# Tuning a minibinder against a DUF6471 protein

The binder covers a mostly helical surface of a DUF6471 domain-containing protein from Alteromonadaceae, where methionine and leucine side chains lie among charged and polar residues. All structures and binding outcomes described here come from computation, not measurement.

Target sequence: MDPQESINNRIALEPYKLAVKRYIRAMMMLKGVKYEDLSDALASRGIVIKAGNLRSKINKGMIATDLFIALIEILDVQQTAMVDILKLLDQSSENS

Starting minibinder, 90 residues: MSEEEFERLLEESPGGRRVFREILRRIAPTRPSGSPLFRRAAARLGFDLDALDEEEAREAREQLLDFLEFAMVSKNEEARRVLRELIEAD

At the start, the binder's helix 4 runs across this surface, with further contacts from helices 2, 3 and 5. Each candidate is made from, and compared with, the best design so far, called the working design. Target residues are labelled as such; all others belong to the binder.

1. This candidate has leucine in place of Glu69, which rests against target Leu88 from helix 4, and methionine in place of Glu88, which has no stable target contact. Predicted affinity turns out much higher, and both mutations enter the working design. Leu69 meets target Leu88 and Gln91, while Met88 stays unengaged. Met1 and Glu5 now reach target Arg22, and Leu9 reaches target Asn95. Leucine probably suits its nonpolar neighbour better than a carboxylate does, although neither mutation is tested alone.

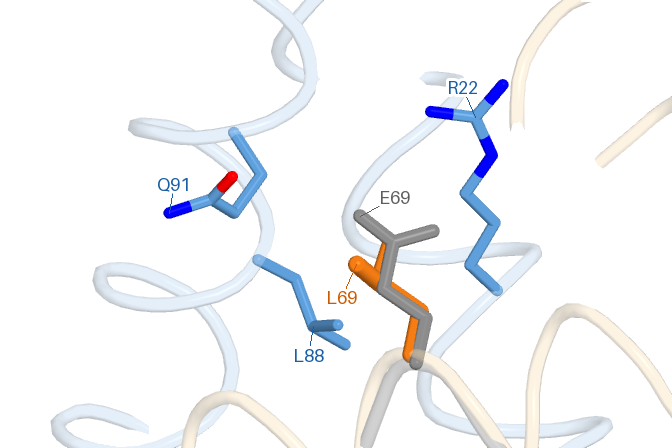
Leucine in place of Glu69 near target Arg22, Leu88 and Gln91, with the old side chain gray, the new one orange and target residues blue. Throughout, dashed lines are the polar contacts of just the one model drawn; the discussion ignores those that don't recur across predictions.

2. In helix 1, proline goes in place of Glu5, which forms a salt bridge with target Arg22, and methionine in place of Leu9, which touches target Asn95. With these mutations, the binder is expected to bind less tightly. Neither new residue holds a contact, and Met1 leaves target Arg22. Proline lacks a backbone amide hydrogen, so it may disturb the helix as well as remove the charge.

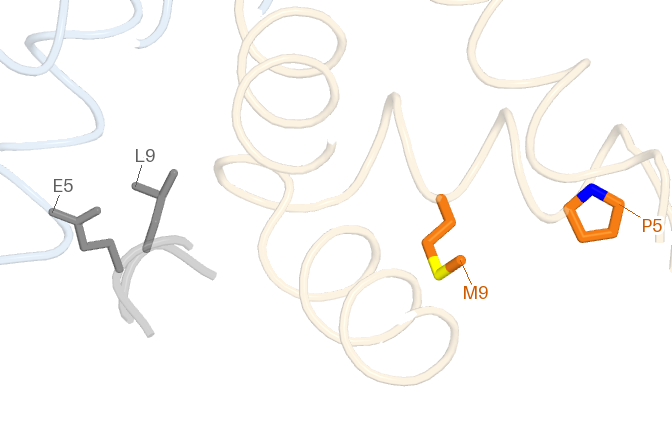
Methionine in place of Leu9 and proline in place of Glu5, with the old binder laid onto the new pose.

3. Glycine goes in place of Ser74, which grazes target Asp84 and Lys87, and aspartate in place of Leu86, which sits outside the interface in helix 5. Swap these in and the design ends up a much weaker predicted binder. Gly74 still grazes target Lys87, and Asp86 finds no partner. The contacts explain little; flexible glycine or the new charge may destabilize the binder's fold.

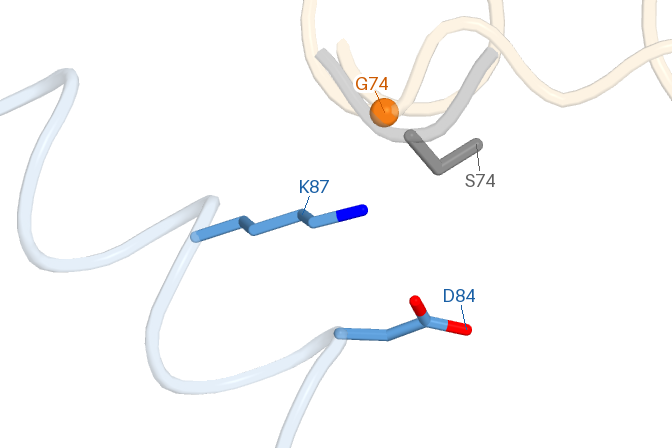
Glycine in place of Ser74, beside target Asp84 and Lys87.

4. Glutamine in place of Gly46 alters a loop skimming target Lys34, and threonine in place of Glu78 alters a helix 5 contact with target Leu30. Benchmarked against the working design, this variant ranks far lower for predicted binding. Thr78 keeps its contact, Gln46 has none, and Met1, Glu5 and Leu9 disengage. The loop may need glycine's flexibility, or threonine may sit poorly in the helix.

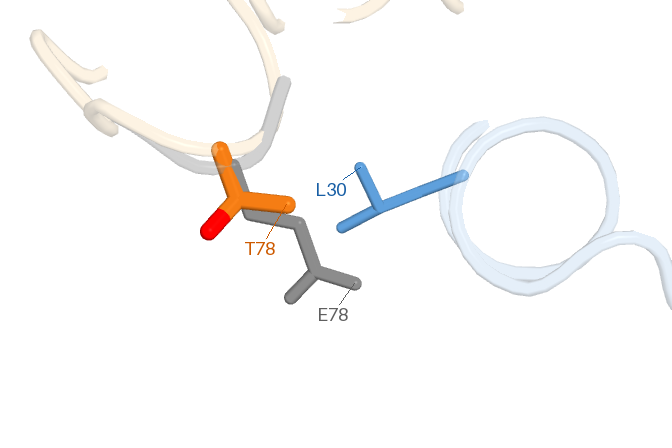
Threonine in place of Glu78, beside target Leu30.

5. Aspartate goes in place of Glu59, which bonds to target Arg55 and Asn59, and asparagine in place of Leu69, which lies against target Leu88 and Gln91. Alanine in place of Glu62 and tyrosine in place of Ala79 change faint contacts with target Arg25 and Leu30, respectively. Edited this way, the binder is predicted to bind far less strongly. Tyr79 gains packing and a hydrogen bond to target Asp84, but Asp59 and Asn69 hardly reach their partners. Those losses may outweigh the gain.

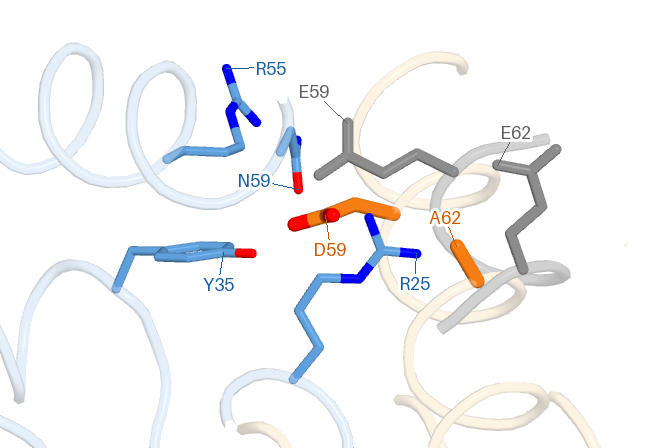
Aspartate in place of Glu59 and alanine in place of Glu62, with target Arg25, Tyr35, Arg55 and Asn59.

6. Tyrosine goes in place of Leu45, which meets target Met29 from helix 3, and alanine in place of Phe67, which covers target Ala26, Met29 and Leu30 from helix 4. Joining them are proline in place of Glu5, the partner of target Arg22, and histidine in place of the unengaged Arg8. Computed affinity turns out far lower. No reliable bound arrangement emerges, so new contacts cannot be read. Stripping the phenyl ring from a hydrophobic patch is one plausible cause.

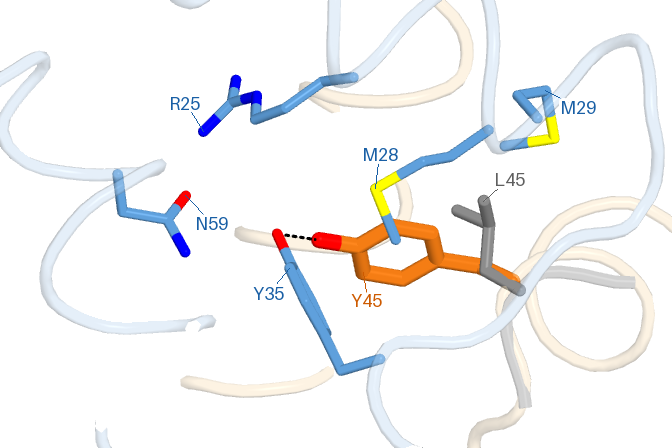
Tyrosine in place of Leu45, with target Arg25, Met28, Met29, Tyr35 and Asn59.

7. Isoleucine goes in place of Phe67 on that same patch, and leucine in place of Val73, which contacts target Lys87 and Gln91. In the loops, leucine in place of Phe47 and isoleucine in place of Asn76 change light contacts with target Arg55 and Leu30, respectively. With these mutations, the binder is expected to bind much less tightly. Its placement becomes uncertain. All the new residues are nonpolar, which suggests that shape matters as well as hydrophobicity.

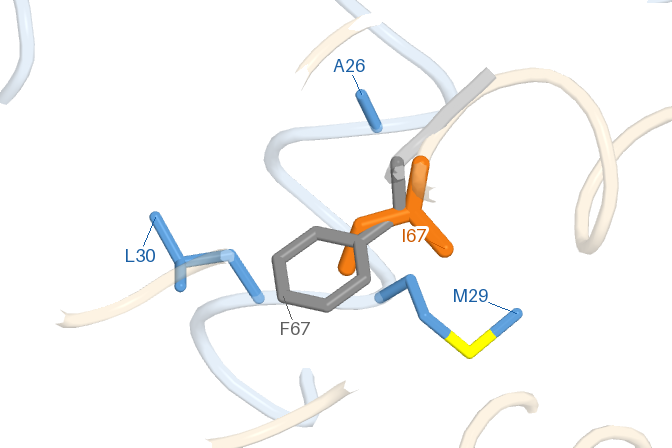
Isoleucine in place of Phe67, with target Ala26, Met29 and Leu30.

8. Glutamate goes in place of Arg44, which hydrogen-bonds from helix 3 to the backbone of target Met29 and Leu30, and valine in place of Leu64, another neighbour of target Met29. Swap in this pair and the design ends up a far weaker predicted binder. It has no dependable docking position. Glutamate cannot donate hydrogen bonds to backbone carbonyls as arginine can, and valine may pack less well.

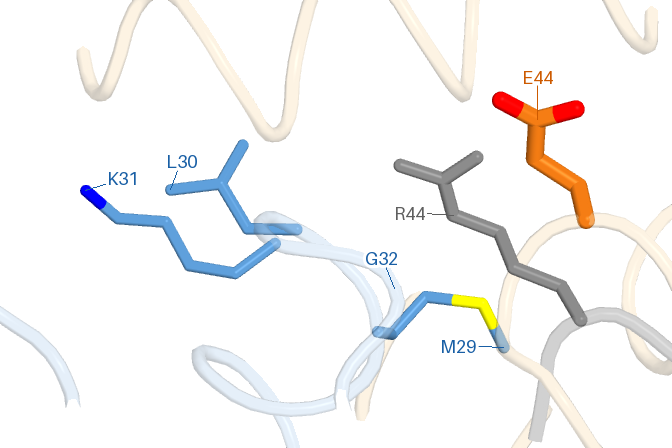
Glutamate in place of Arg44, laid onto the earlier pose near target Met29, Leu30, Lys31 and Gly32.

9. Glutamate in place of Leu45 and histidine in place of Phe67 change side chains lying against target Met29. Asparagine also goes in place of Leu9, which touches target Asn95, and arginine in place of Glu62, which brushes target Arg25. Against the working design, this variant ranks far lower for predicted binding. The complex cannot be modelled confidently. Polar groups probably suit the methionine patch poorly, and the two arginines may repel.

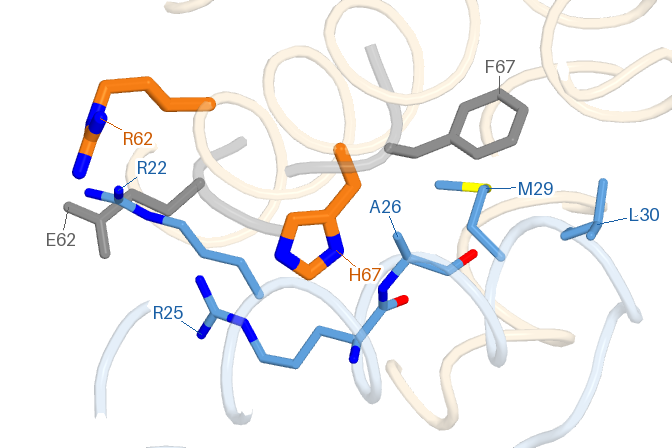
Histidine in place of Phe67 and arginine in place of Glu62, laid onto the earlier pose near target Arg22, Arg25, Ala26, Met29 and Leu30.

10. Glutamine goes in place of Asp66, which pairs with target Arg22 and Arg25, and valine in place of Glu56, which pairs with target Arg55. Valine also goes in place of Leu45, on target Met29, and arginine in place of Val73, on target Lys87 and Gln91. So edited, the binder is predicted to bind far less strongly. It shifts, and among the new residues only Arg73 even grazes the target, at Ser96. Removing acids and adding a base likely mismatches this arginine-rich surface.

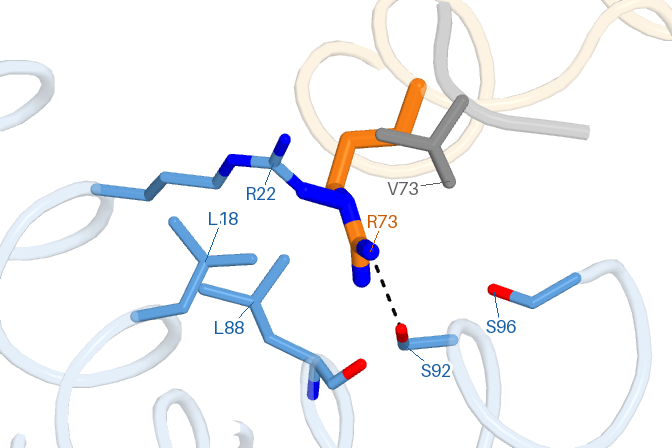
Arginine in place of Val73, with the old binder laid onto the new pose, near target Leu18, Arg22, Leu88, Ser92 and Ser96.

11. Methionine goes in place of Arg44, which bonds to the backbone of target Met29 and Leu30, and tyrosine in place of Phe67, which rests on those same residues. Predicted affinity turns out much lower. Tyr67 keeps the ring's contacts, whereas Met44 holds none. The lost hydrogen bonds may be responsible, but burying tyrosine's hydroxyl could also be costly.

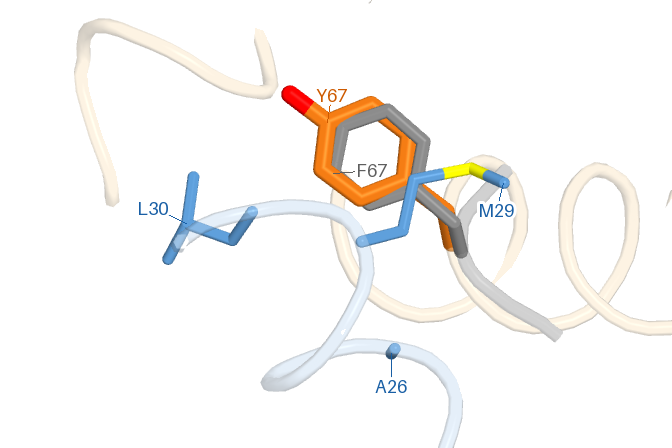
Tyrosine in place of Phe67, with target Ala26, Met29 and Leu30.

12. Alanine goes in place of the unengaged Arg8, of Leu45 on target Met29, and of Val73 on target Lys87 and Gln91. Aspartate goes in place of Glu12, which skims target Asn95. With these mutations, the binder is expected to bind about as tightly, and the working design stays. Ala45 and Ala73 keep faint contacts and helix 1 disengages, while Glu62 pairs with target Arg25 and Gln63 reaches target Met29. Either the lost contacts matter little or the new ones compensate.

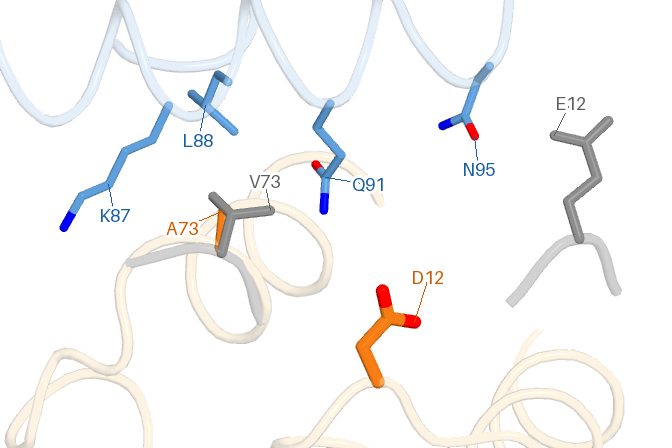
Alanine in place of Val73 and aspartate in place of Glu12, with target Lys87, Leu88, Gln91 and Asn95.

13. Isoleucine goes in place of Arg44 and serine in place of Leu45, both neighbours of target Met29. Methionine goes in place of Gln63, which bonds to the backbone of target Arg25, and leucine in place of Val82, which just reaches target Met29 and Leu30. Swap these in and the design ends up a stronger predicted binder, so all four enter the working design. Ile44 lies against target Met28, Met29, Gly32 and Val33, and its backbone hydrogen-bonds to that of target Tyr35. Met63 meets target Arg25, Met29 and Tyr35, Leu82 settles on target Leu30, and Ser45 makes only slight contact. Arg40 now bonds to the backbone of target Met29. Broader nonpolar packing, with Arg40 taking over part of Arg44's role, may explain the gain, though no single mutation can be credited.

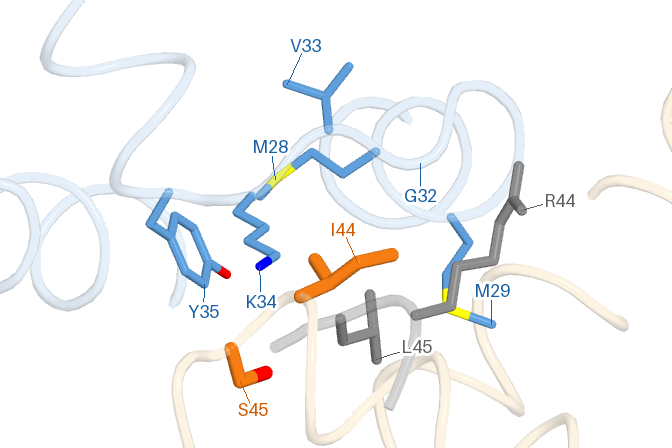
Isoleucine in place of Arg44 and serine in place of Leu45, with the old binder laid onto the new pose, near target Met28, Met29 and Gly32 through Tyr35.

14. Alanine goes in place of Val73, on target Lys87, Leu88 and Gln91, and of Leu82, on target Leu30. Glutamate in place of Arg17 and methionine in place of Leu64 change marginal contacts with target Gln91 and Met29, respectively. Benchmarked against the working design, this variant ranks lower for predicted binding. Ala73 retains only target Gln91, and Ala82 scarcely reaches its partner. Since Ala73 is tolerated in candidate 12, shortening Leu82 is a reasonable suspect.

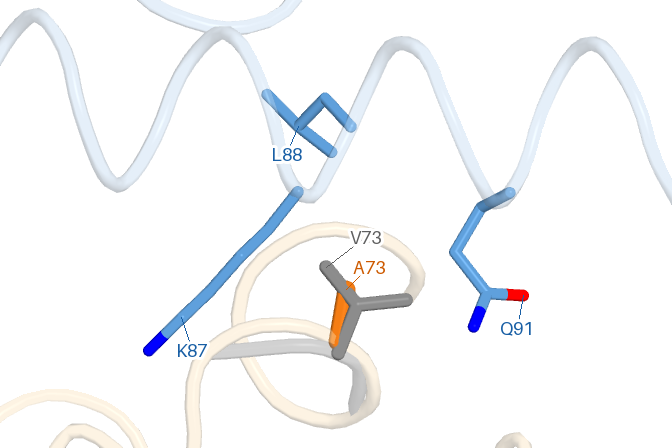
Alanine in place of Val73, with target Lys87, Leu88 and Gln91.

15. Alanine goes in place of Phe70, which nestles among target Tyr23, Ala26, Met27 and Asp84, and phenylalanine in place of Leu82, on target Leu30. Tyrosine goes in place of Phe47, on target Arg55, and asparagine in place of Glu12, near target Asn95. Edited this way, the binder is predicted to bind far less strongly. Tyr47 hydrogen-bonds to target Arg55 and Phe82 keeps its contact, but Ala70 meets only target Leu88. Vacating the ring's site is the likeliest cost.

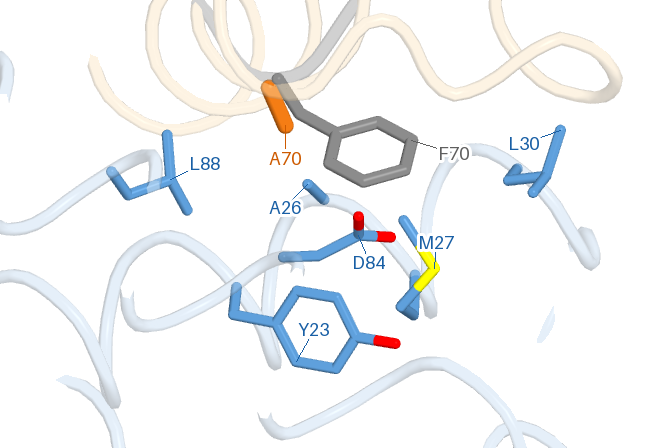
Alanine in place of Phe70, with target Tyr23, Ala26, Met27, Leu30, Asp84 and Leu88.

16. Aspartate goes in place of Glu59, the partner of target Arg55 and Asn59. Isoleucine in place of Leu9, aspartate in place of Glu12 and glutamate in place of Ala43 change glancing contacts with target Gln91, Asn95 and Lys34, respectively. Computed affinity turns out essentially unchanged, and the mutations are not kept. Asp59 retains both partners and adds target Arg25, while Ile9 rests on target Gln91. The shorter acid can apparently serve here, so it may not be what hurts candidate 5.

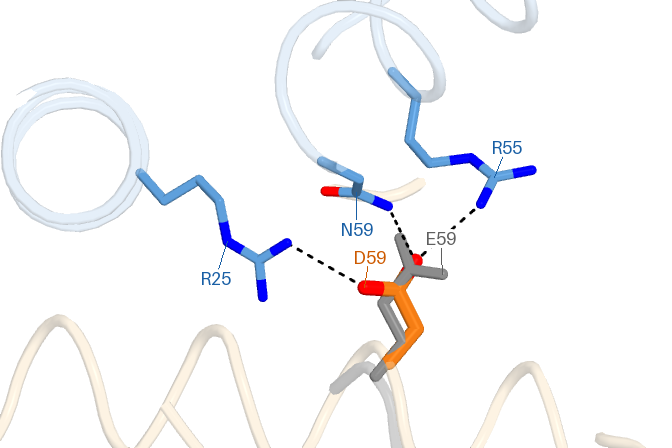
Aspartate in place of Glu59, with target Arg25, Arg55 and Asn59.

17. Phenylalanine goes in place of Met1, on target Arg22, and valine in place of Glu59, bonded to target Arg55 and Asn59. Arginine in place of Leu64 and threonine in place of Ala79 change light contacts with target Met29 and Leu30, respectively. With these mutations, the binder is expected to bind much less tightly. No trustworthy pose results. Losing the acid, or putting a charge beside the hydrophobic patch, could account for this.

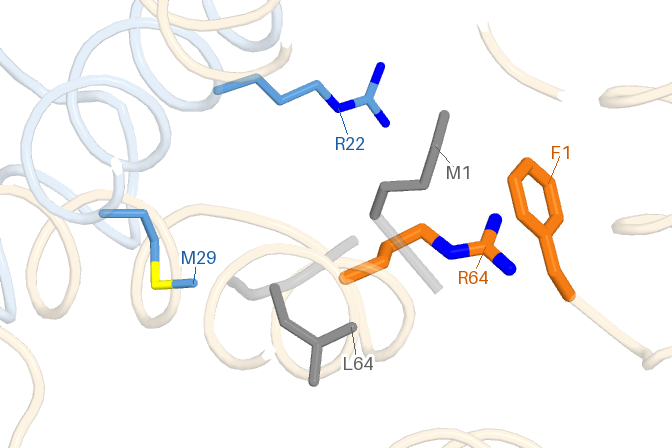
Phenylalanine in place of Met1 and arginine in place of Leu64, laid onto the earlier pose near target Arg22 and Met29.

18. Histidine goes in place of Glu12, which skims target Asn95, and methionine in place of Glu78, which leans on target Leu30. Swap these in and predicted binding ends up much like that of the working design, which is retained. His12 has no stable contact, and Met78 only brushes target Leu30. Neither glutamate seems essential, so the drop in candidate 4 more likely reflects threonine itself or the loss of Gly46.

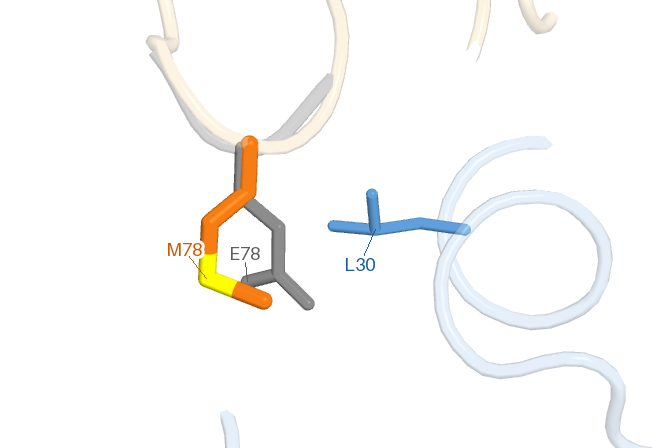
Methionine in place of Glu78, beside target Leu30.

The best design overall is candidate 13, which carries Leu69 and Met88 from candidate 1 along with Ile44, Ser45, Met63 and Leu82. It ranks far above the start for predicted binding, and its interface is modelled with confidence.

Final sequence: MSEEEFERLLEESPGGRRVFREILRRIAPTRPSGSPLFRRAAAISGFDLDALDEEEAREAREMLLDFLLFAMVSKNEEARRLLRELIMAD

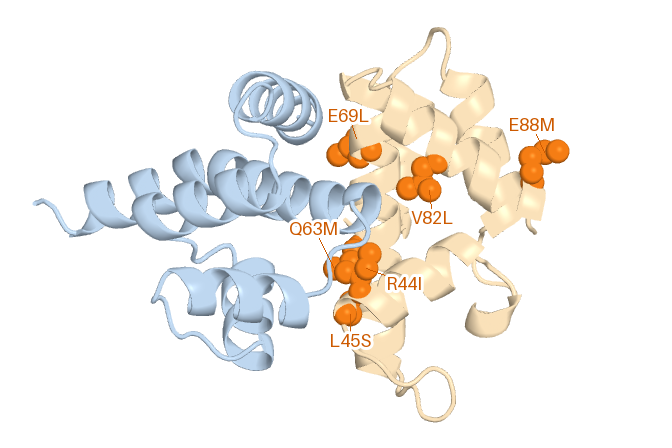
The final complex, with the target pale blue, the binder pale orange and side chains that differ from the start as orange spheres.

The predictions favor a well-fitted nonpolar cover for target Met29 and Leu30, supplied by Ile44, Met63, Phe67 and Leu82, with Arg40 bonding to the target backbone. They also favor Phe70 against target Tyr23, Ala26 and Met27, and Leu69 against target Leu88. Around this core they favor acids: Asp66 for target Arg22 and Arg25, and glutamate or aspartate at position 59 for target Arg55. Binder positions 12, 45, 73 and 78 tolerate some substitutions.

Because the mutations come in groups, the warnings are inferences. The predictions argue against replacing Phe67, shrinking Phe70 or Leu82, removing the acids at positions 59 and 66, putting acids at 44 or 45 or arginine at 64, and introducing proline or glycine into the binder's helices.